Client: What surface does this minibinder cover?

Consultant: It lies across helices and loops of citrate lyase holo-[acyl-carrier protein] synthase from Weissella, where hydrophobic patches sit among many lysines and arginines. None of these binders has been made or assayed, so all structures and effects on binding are predictions.

Client: The target sequence is: MVDIFNEGTPVTLMDVLNNKEWRVDQQRELIAKYTNKVIVAVKLNVPGKIKSNRYITCLFQAGWKKLIANYAEQQVITDMVYVDRLTGPEGFIVIDDDVNTVKQQAIKFEINFRAGRLFDVDVMGGDGKDKQLSRTDLGFDPRKCFVCDQPAKVCARSQKHDINTMKSAINTLCNEYFEVNEYA

The starting binder is: MSEKEEEIREIEFEIVAVVEENPDKVADKEEYIINAMEGLDLMDGEDVDEELEFAKEVLEFLEEVIRNN

Predicted complex (target, then binder):
Amino acid sequence: MVDIFNEGTPVTLMDVLNNKEWRVDQQRELIAKYTNKVIVAVKLNVPGKIKSNRYITCLFQAGWKKLIANYAEQQVITDMVYVDRLTGPEGFIVIDDDVNTVKQQAIKFEINFRAGRLFDVDVMGGDGKDKQLSRTDLGFDPRKCFVCDQPAKVCARSQKHDINTMKSAINTLCNEYFEVNEYA
Amino acid sequence: MSEKEEEIREIEFEIVAVVEENPDKVADKEEYIINAMEGLDLMDGEDVDEELEFAKEVLEFLEEVIRNN
């Protein structure tokens, strides 16, 4: 059993905030450059201060490959991946398709990929807007908590689970993924 | 970006400023705040009113911690 949080350089709160600003800037640039195209923003939702290392990078790259394969090659205008970020790997895909169709496939990836629960796949654009399309806009249930069956937002707001409990659940998920896909 | 989404962003900057201005009083809260900010990301696009209220709660929590130290 690997502890995926045992390696990496811890981030600060300012690192996290600066990265959020960078992500918004990337999204705005892509929306402006690729008028009326759909932007898919991909990151991992990893709690705590260790957000990048070889395990996290490996998981991201595996999920990225699976996700982008779900879209038709002729519809993918461009894509870009930033794997060397202290705050964790991120990527963007520009797609020429209906925003609802793109989001449905993103949700299906999050549900069907074995470690898909760690992925945060945001879909926006299509009509020049930078507003993200939500799961509930399309009639899907909200994202579930890693620890229990409550919606993730309920557990996050109530702070029901301590960080070590969250890390343990994610460690289990990641080790189950690596056992099936690296040693099967 | 909506007015509420901009307000959330402004509160996130204020949270960071408060932490940086009070390192001795809130040093043990940094990882907790990082995880709260990740929780705000999980709420994106679903209910901006609830997200805004959560951001305000996090800031209020920090101010209370500072007041009690």
């Amino acid at each position: 059993m690997v502890d995926i949080f045992n390696e990496g350089t811890p981030v600060t709160l300012m690192d996290v905030l600066n990265n959020k600003e960078w992500r918004v800037d990337q999204q705005r640039e892509l929306i402006a450059k690729y008028t009326n195209k759909v932007i898919v923003a991909v990151k991992l939702n990893v709690p705590g201060k260790i957000k990048s290392n070889r395990y996290i990078t490996c998981l991201f790259q595996a999920g990225w490959k699976k996700l982008i394969a779900n879209y038709a090659e002729q519809q993918v205008i461009t894509d870009m991946v930033y794997v060397d970020r202290l705050t964790g790997p991120e990527g963007f895909i520009v797609i020429d398709d209906d925003v609802n169709t793109v989001k449905q496939q993103a949700i299906k990836f999050e549900i069907n990929f074995r470690a898909g629960r760690l992925f945060d796949v945001d879909v926006m654009g299509g009509d020049g807007k930078d507003k993200q399309l939500s799961r509930t806009d399309l009639g899907f249930d909200p994202r579930k908590c890693f620890v229990c069956d409550q919606p993730a937002k309920v557990c996050a707001r109530s702070q029901k689970h301590d960080i070590n409990t969250m890390k343990s659940a994610i460690n289990t998920l990641c080790n189950e993924y690596f056992e099936v896909n690296e040693y099967a | 970006m909506s007015e509420k989404e901009e307000e959330i962003r402004e509160i996130e900057f204020e949270i960071v400023a408060v932490v940086e201005e009070n390192p001795d009083k809130v040093a043990d809260k940094e990882e907790y705040i990082i995880n709260a900010m990740e929780g705000l990301d999980l709420m994106d696009g679903e209910d901006v009113d609830e997200e805004l209220e959560f951001a305000k709660e996090v800031l209020e929590f920090l101010e209370e911690v500072i007041r009690n130290n």

What does Glu30Tyr do in the binder's third helix?

Consultant: This mutant scores far below the start. Glu30 forms a salt bridge with target Lys49, rests against target Leu13 and hydrogen-bonds to its backbone. A bulky, neutral ring cannot supply the salt bridge, which may explain the drop, but the mutant cannot be placed reliably on the target.

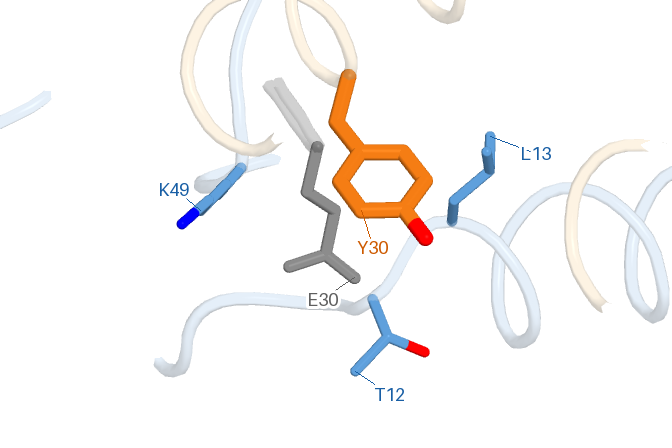
Binder Glu30Tyr, with the old side chain gray, the new one orange, and target Thr12, Leu13 and Lys49 blue. Only one of the repeated predictions is pictured each time, with dashes for its possible hydrogen bonds; only those that persist from model to model count as bonds in the text.

Client: And Glu30Lys with Asp41Glu?

Consultant: That pair also scores far below the start, with no dependable model of the complex. Lysine would put a positive charge near target Lys49, while glutamate lengthens the side chain that pairs with target Lys20 and Lys43. Repulsion is plausible, though either replacement could contribute.

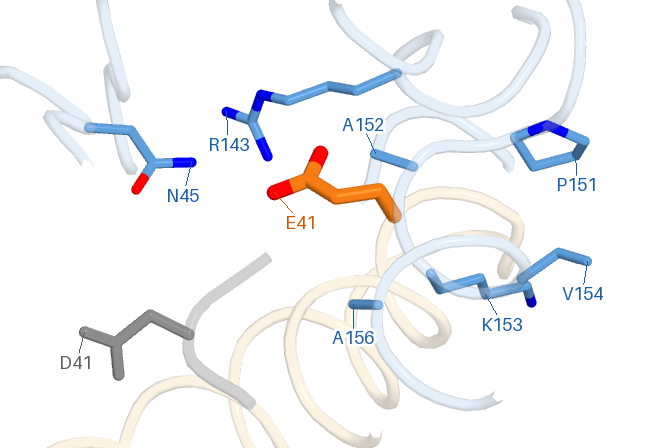
Binder Asp41Glu, overlaid on the earlier design's pose, with target residues including Asn45, Arg143 and Lys153.

Client: What about Ile33Arg, in the same helix?

Consultant: It scores far below the starting design. Arginine still touches target Leu13, as isoleucine does, but binder Glu30 loses its contacts with that leucine. A long, charged side chain probably fits poorly beside this hydrophobic patch.

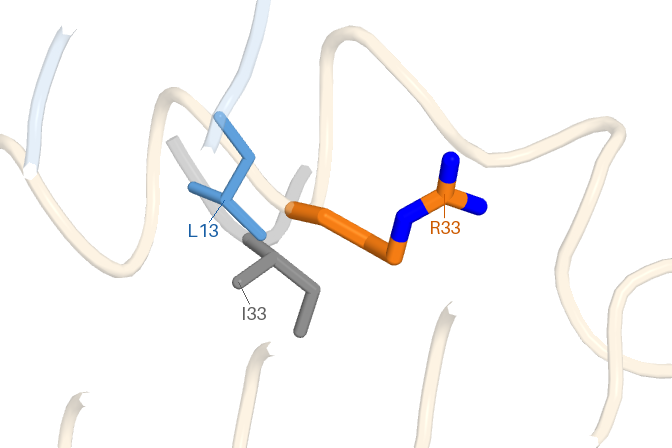
Binder Ile33Arg beside target Leu13.

Client: How does Met43Tyr fare, at the end of that helix?

Consultant: It scores above the start and becomes the current lead. Methionine only grazes target Lys153, whereas tyrosine lies against it, perhaps because a flat ring suits the lysine's hydrocarbon stem. Binder Leu42 and Asp47 also engage Lys153, although binder Glu50 loses its salt bridge to target Arg157.

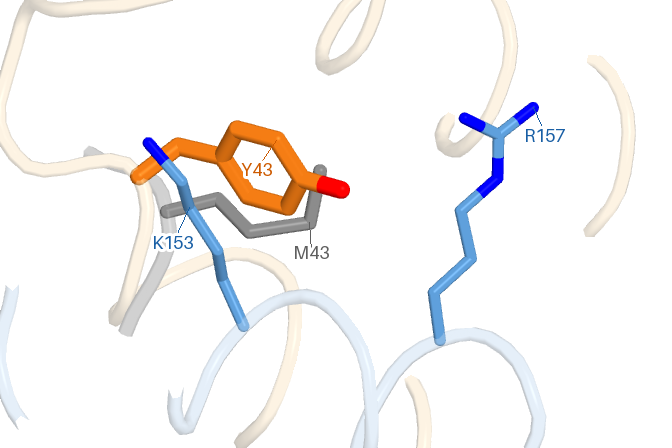
Binder Met43Tyr with target Lys153 and Arg157.

Client: Suppose we add Ile34Leu and, in the following loop, Asp44Gly?

Consultant: The mutant scores about level with the current lead, so neither is kept. Leucine preserves isoleucine's contacts with target Leu13, Val16 and Lys49 and adds Gly48. Glycine gives up a salt bridge to target Arg143 but removes a negative charge near target Asp122, so those effects may cancel.

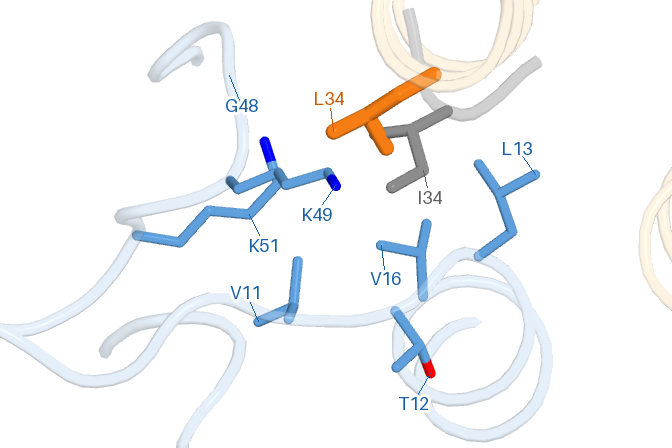
Binder Ile34Leu with target residues including Leu13, Val16, Gly48 and Lys49.

Client: What about Tyr32Met with Phe54Leu?

Consultant: Together they score below the current lead. Tyr32 lies against target Gln159 and makes a backbone hydrogen bond to it, while methionine hardly reaches it. In the fourth helix, Phe54 rests on target Arg157, while leucine finds no lasting partner. Losing either ring could account for the drop.

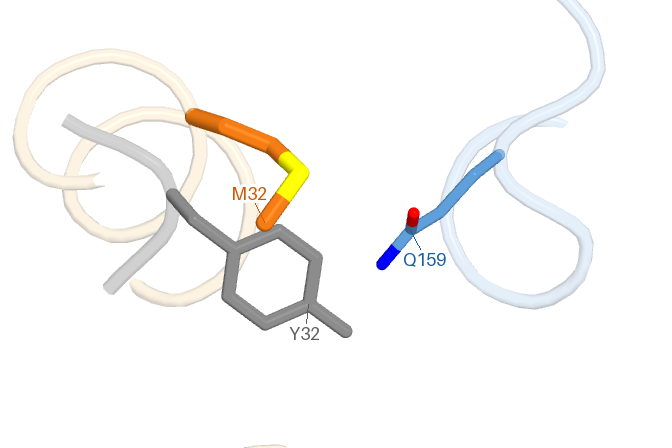
Binder Tyr32Met beside target Gln159.

Client: And Arg9Ser, in the first helix, with Phe54Trp?

Consultant: This mutant scores below the current lead too. Serine removes a positive charge near target Arg28 but makes little contact itself, and tryptophan still meets target Arg157. The first helix's contacts shift around target Met14 and Leu17, yet no clear cause emerges.

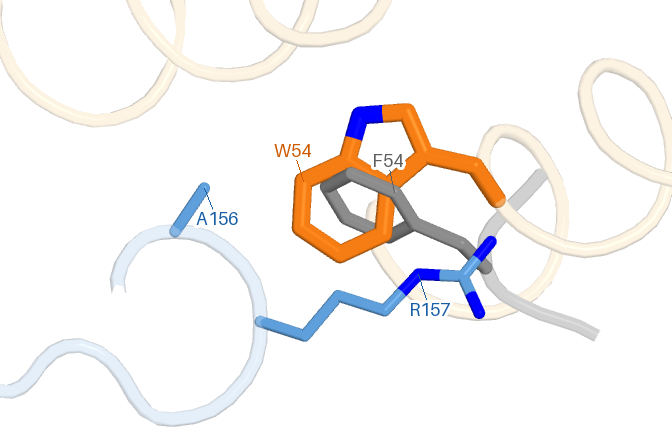
Binder Phe54Trp with target Ala156 and Arg157.

Client: What happens with Glu12Leu and Glu30Lys?

Consultant: They score far below the current lead. The replacements remove the acids paired with target Lys20 and Lys49, and the mutant's placement is too uncertain to describe. Every mutant lacking Glu30 has fallen sharply, which points to that position.

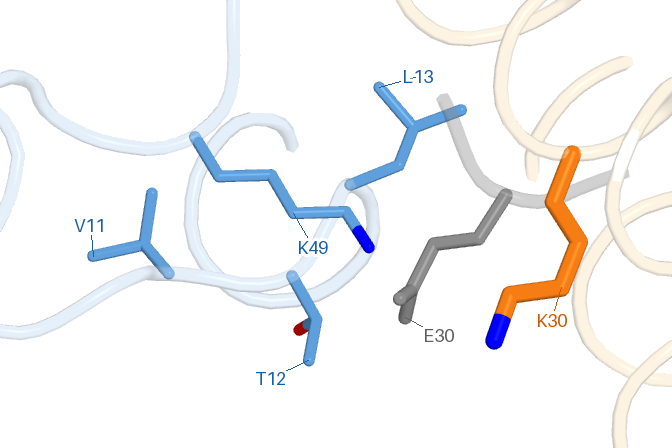
Binder Glu30Lys with target Val11, Thr12, Leu13 and Lys49.

Client: How about Asn35Met and Ala36Leu, midway along the third helix?

Consultant: The pair scores above the current lead, and both carry forward with Tyr43. Methionine trades asparagine's hydrogen bond to the backbone of target Gly48 for contact with target Ile163. Leucine settles against target Gln159, which alanine scarcely reaches. Added nonpolar contact probably helps, though neither replacement can be credited alone.

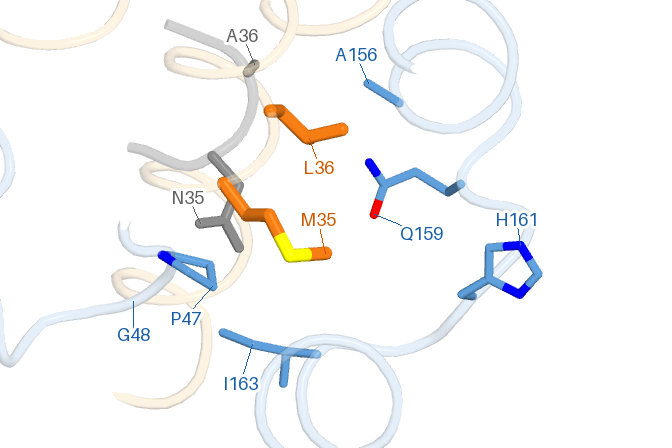
Binder Asn35Met and Ala36Leu with target residues including Gly48, Gln159 and Ile163.

Client: And their neighbours, Met37Phe with Glu38Ala?

Consultant: This mutant scores above the current lead and takes its place. Met37 touches target Leu13, while phenylalanine spans Leu13, Val16 and Leu17. Alanine drops the salt bridge to target Lys51, and binder Glu30 leaves target Leu13 while staying paired with Lys49. Wider coverage of the hydrophobic patch may outweigh those losses, but the two replacements are not separated here.

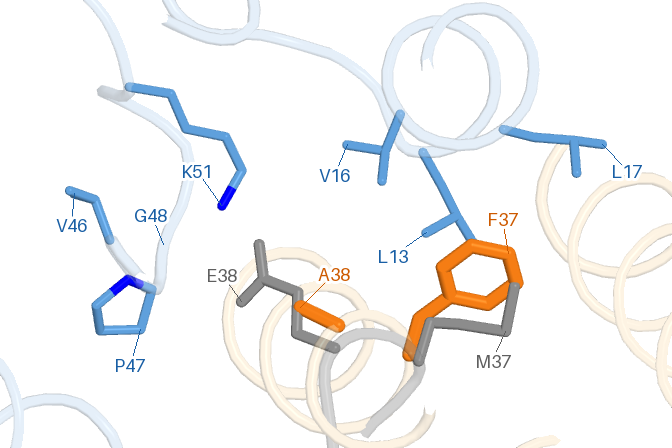
Binder Met37Phe and Glu38Ala with target residues including Leu13, Val16, Leu17 and Lys51.

Client: What does Ala27Glu do in the second helix?

Consultant: It scores about the same as the current lead and is left out. Neither side chain keeps any contact with the target, so the new charge presumably has nothing to pair with there.

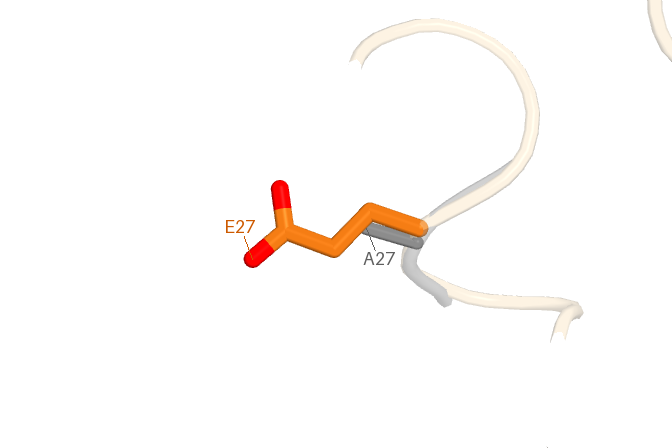
Binder Ala27Glu, with no target residue near enough to draw.

Client: And Leu42Tyr?

Consultant: The mutant scores on a par with the current lead, which keeps its leucine. Tyrosine retains the contacts with target Ala152 and Lys153 and adds Asn45 and Ala156, while binder Asp41 loses a salt bridge to target Arg23. Touching more of the target need not improve predicted binding.

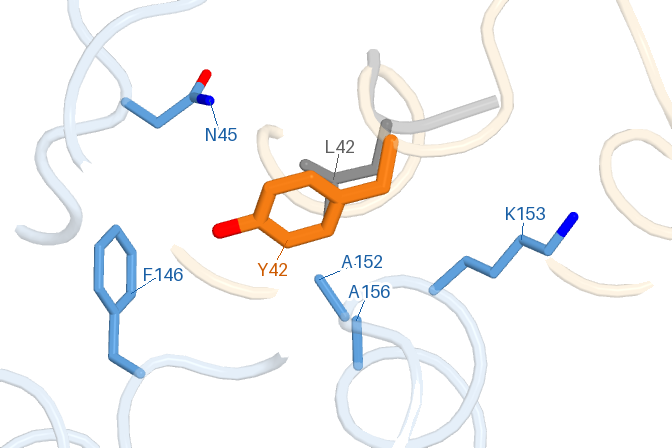
Binder Leu42Tyr with target Asn45, Phe146, Ala152, Lys153 and Ala156.

Client: What about Gly39Arg with Leu59Phe?

Consultant: They score roughly level with the current lead, and neither is adopted. Glycine only brushes target Ala156, whereas arginine lies against Ala156 and Met166. That gain may be offset by binder Glu46 losing hydrogen bonds to target Ser134 and Thr136. Position 59, in the fourth helix, stays off the interface either way.

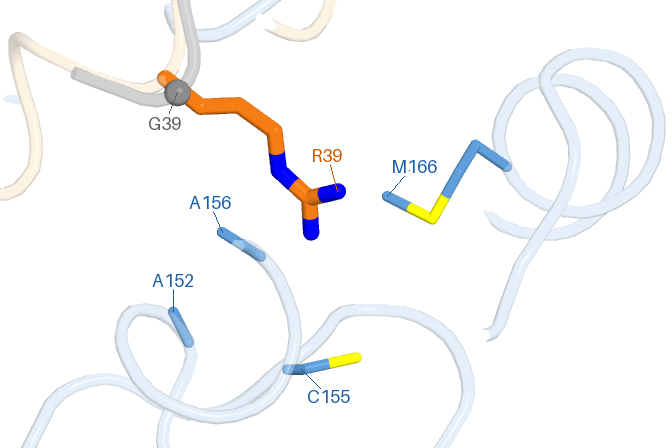
Binder Gly39Arg with target Ala152, Cys155, Ala156 and Met166.

Client: How do Glu20Phe and Glu31Gln fare?

Consultant: That mutant scores below the current lead. Binder position 20 touches target Met14 with either side chain. Glu31, however, forms a salt bridge with target Lys167, hydrogen-bonds to the Lys49 backbone and nestles against Gly48, Lys49 and Ile163. Neutral glutamine merely leans on Lys49, making it the likelier cause, though that is an inference.

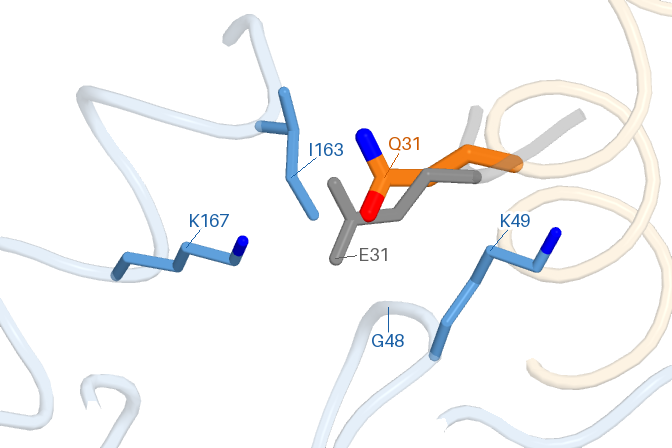
Binder Glu31Gln with target Gly48, Lys49, Ile163 and Lys167.

Client: And Met35Phe with Ala38Glu?

Consultant: The pair scores about even with the current lead, which stands. Phenylalanine meets target Pro47, Ile163 and Met166, just as methionine now does. Unlike alanine, glutamate reaches target Val16 and pairs with Lys51, but that salt bridge seems to add little.

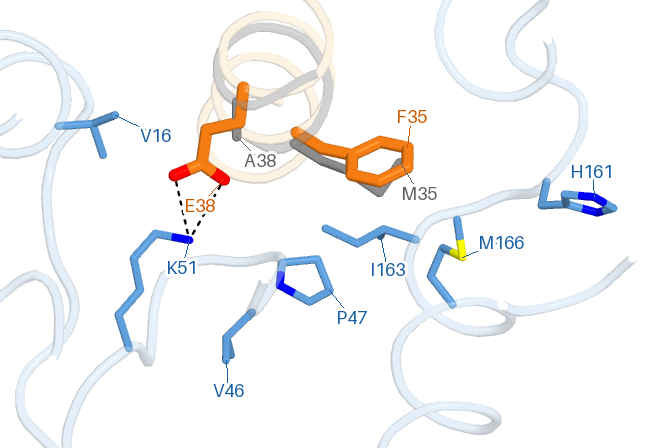
Binder Met35Phe and Ala38Glu with target residues including Pro47, Lys51, Ile163 and Met166.

Client: What does Glu12Arg do in the first helix?

Consultant: It scores much the same as the current lead and is not kept. A salt bridge with target Lys20 gives way to two neighbouring positive charges, so that pairing appears dispensable. This strengthens the suspicion that Glu30Lys drives the drop when combined with Glu12Leu.

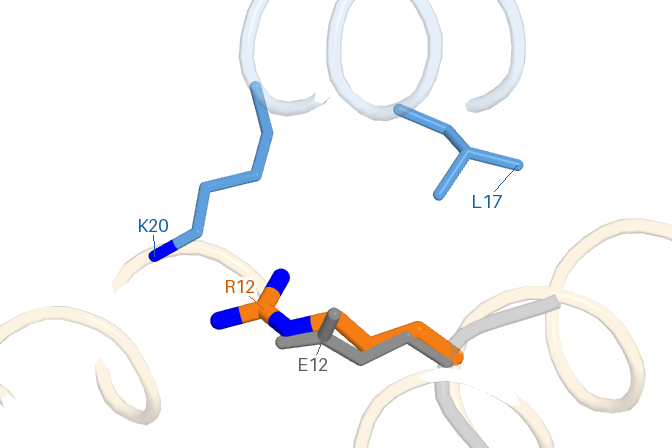
Binder Glu12Arg with target Leu17 and Lys20.

Client: Which design comes out best overall?

Consultant: The one carrying Asn35Met, Ala36Leu, Met37Phe, Glu38Ala and Met43Tyr. It scores far above the start, and its interface is predicted with confidence.

Its sequence is: MSEKEEEIREIEFEIVAVVEENPDKVADKEEYIIMLFAGLDLYDGEDVDEELEFAKEVLEFLEEVIRNN

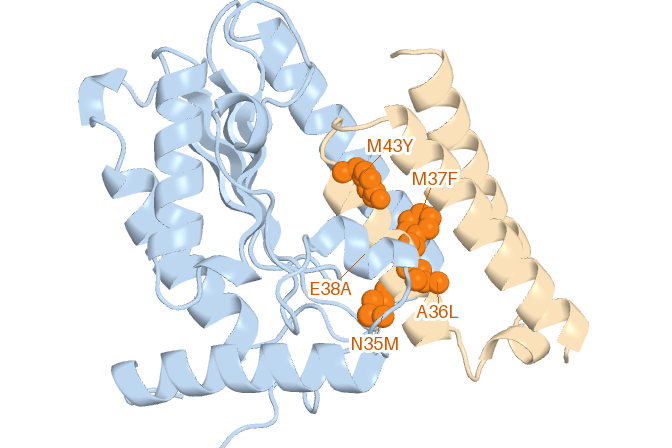
The final complex, with the target pale blue, the binder pale orange and side chains that differ from the start as orange spheres.

Client: So what does this target want from a binder?

Consultant: The predictions favor a third helix that combines well-placed acids with large, mostly nonpolar side chains. The acids to preserve are Glu30, facing target Lys49, and probably Glu31, facing target Lys167. For packing, they favor Phe37 across target Leu13, Val16 and Leu17, methionine or phenylalanine at 35 against target Pro47, Ile163 and Met166, Leu36 on target Gln159, and Tyr43 on target Lys153. Only Tyr43 shows its benefit as a single replacement.

They argue against tyrosine or lysine at binder position 30 and arginine at 33. Tyr32 and Phe54 also seem worth retaining, although that evidence comes from paired replacements. Binder positions 12, 27, 38 and 42 look more forgiving, so even on this positively charged surface, only some salt bridges appear to matter for predicted binding.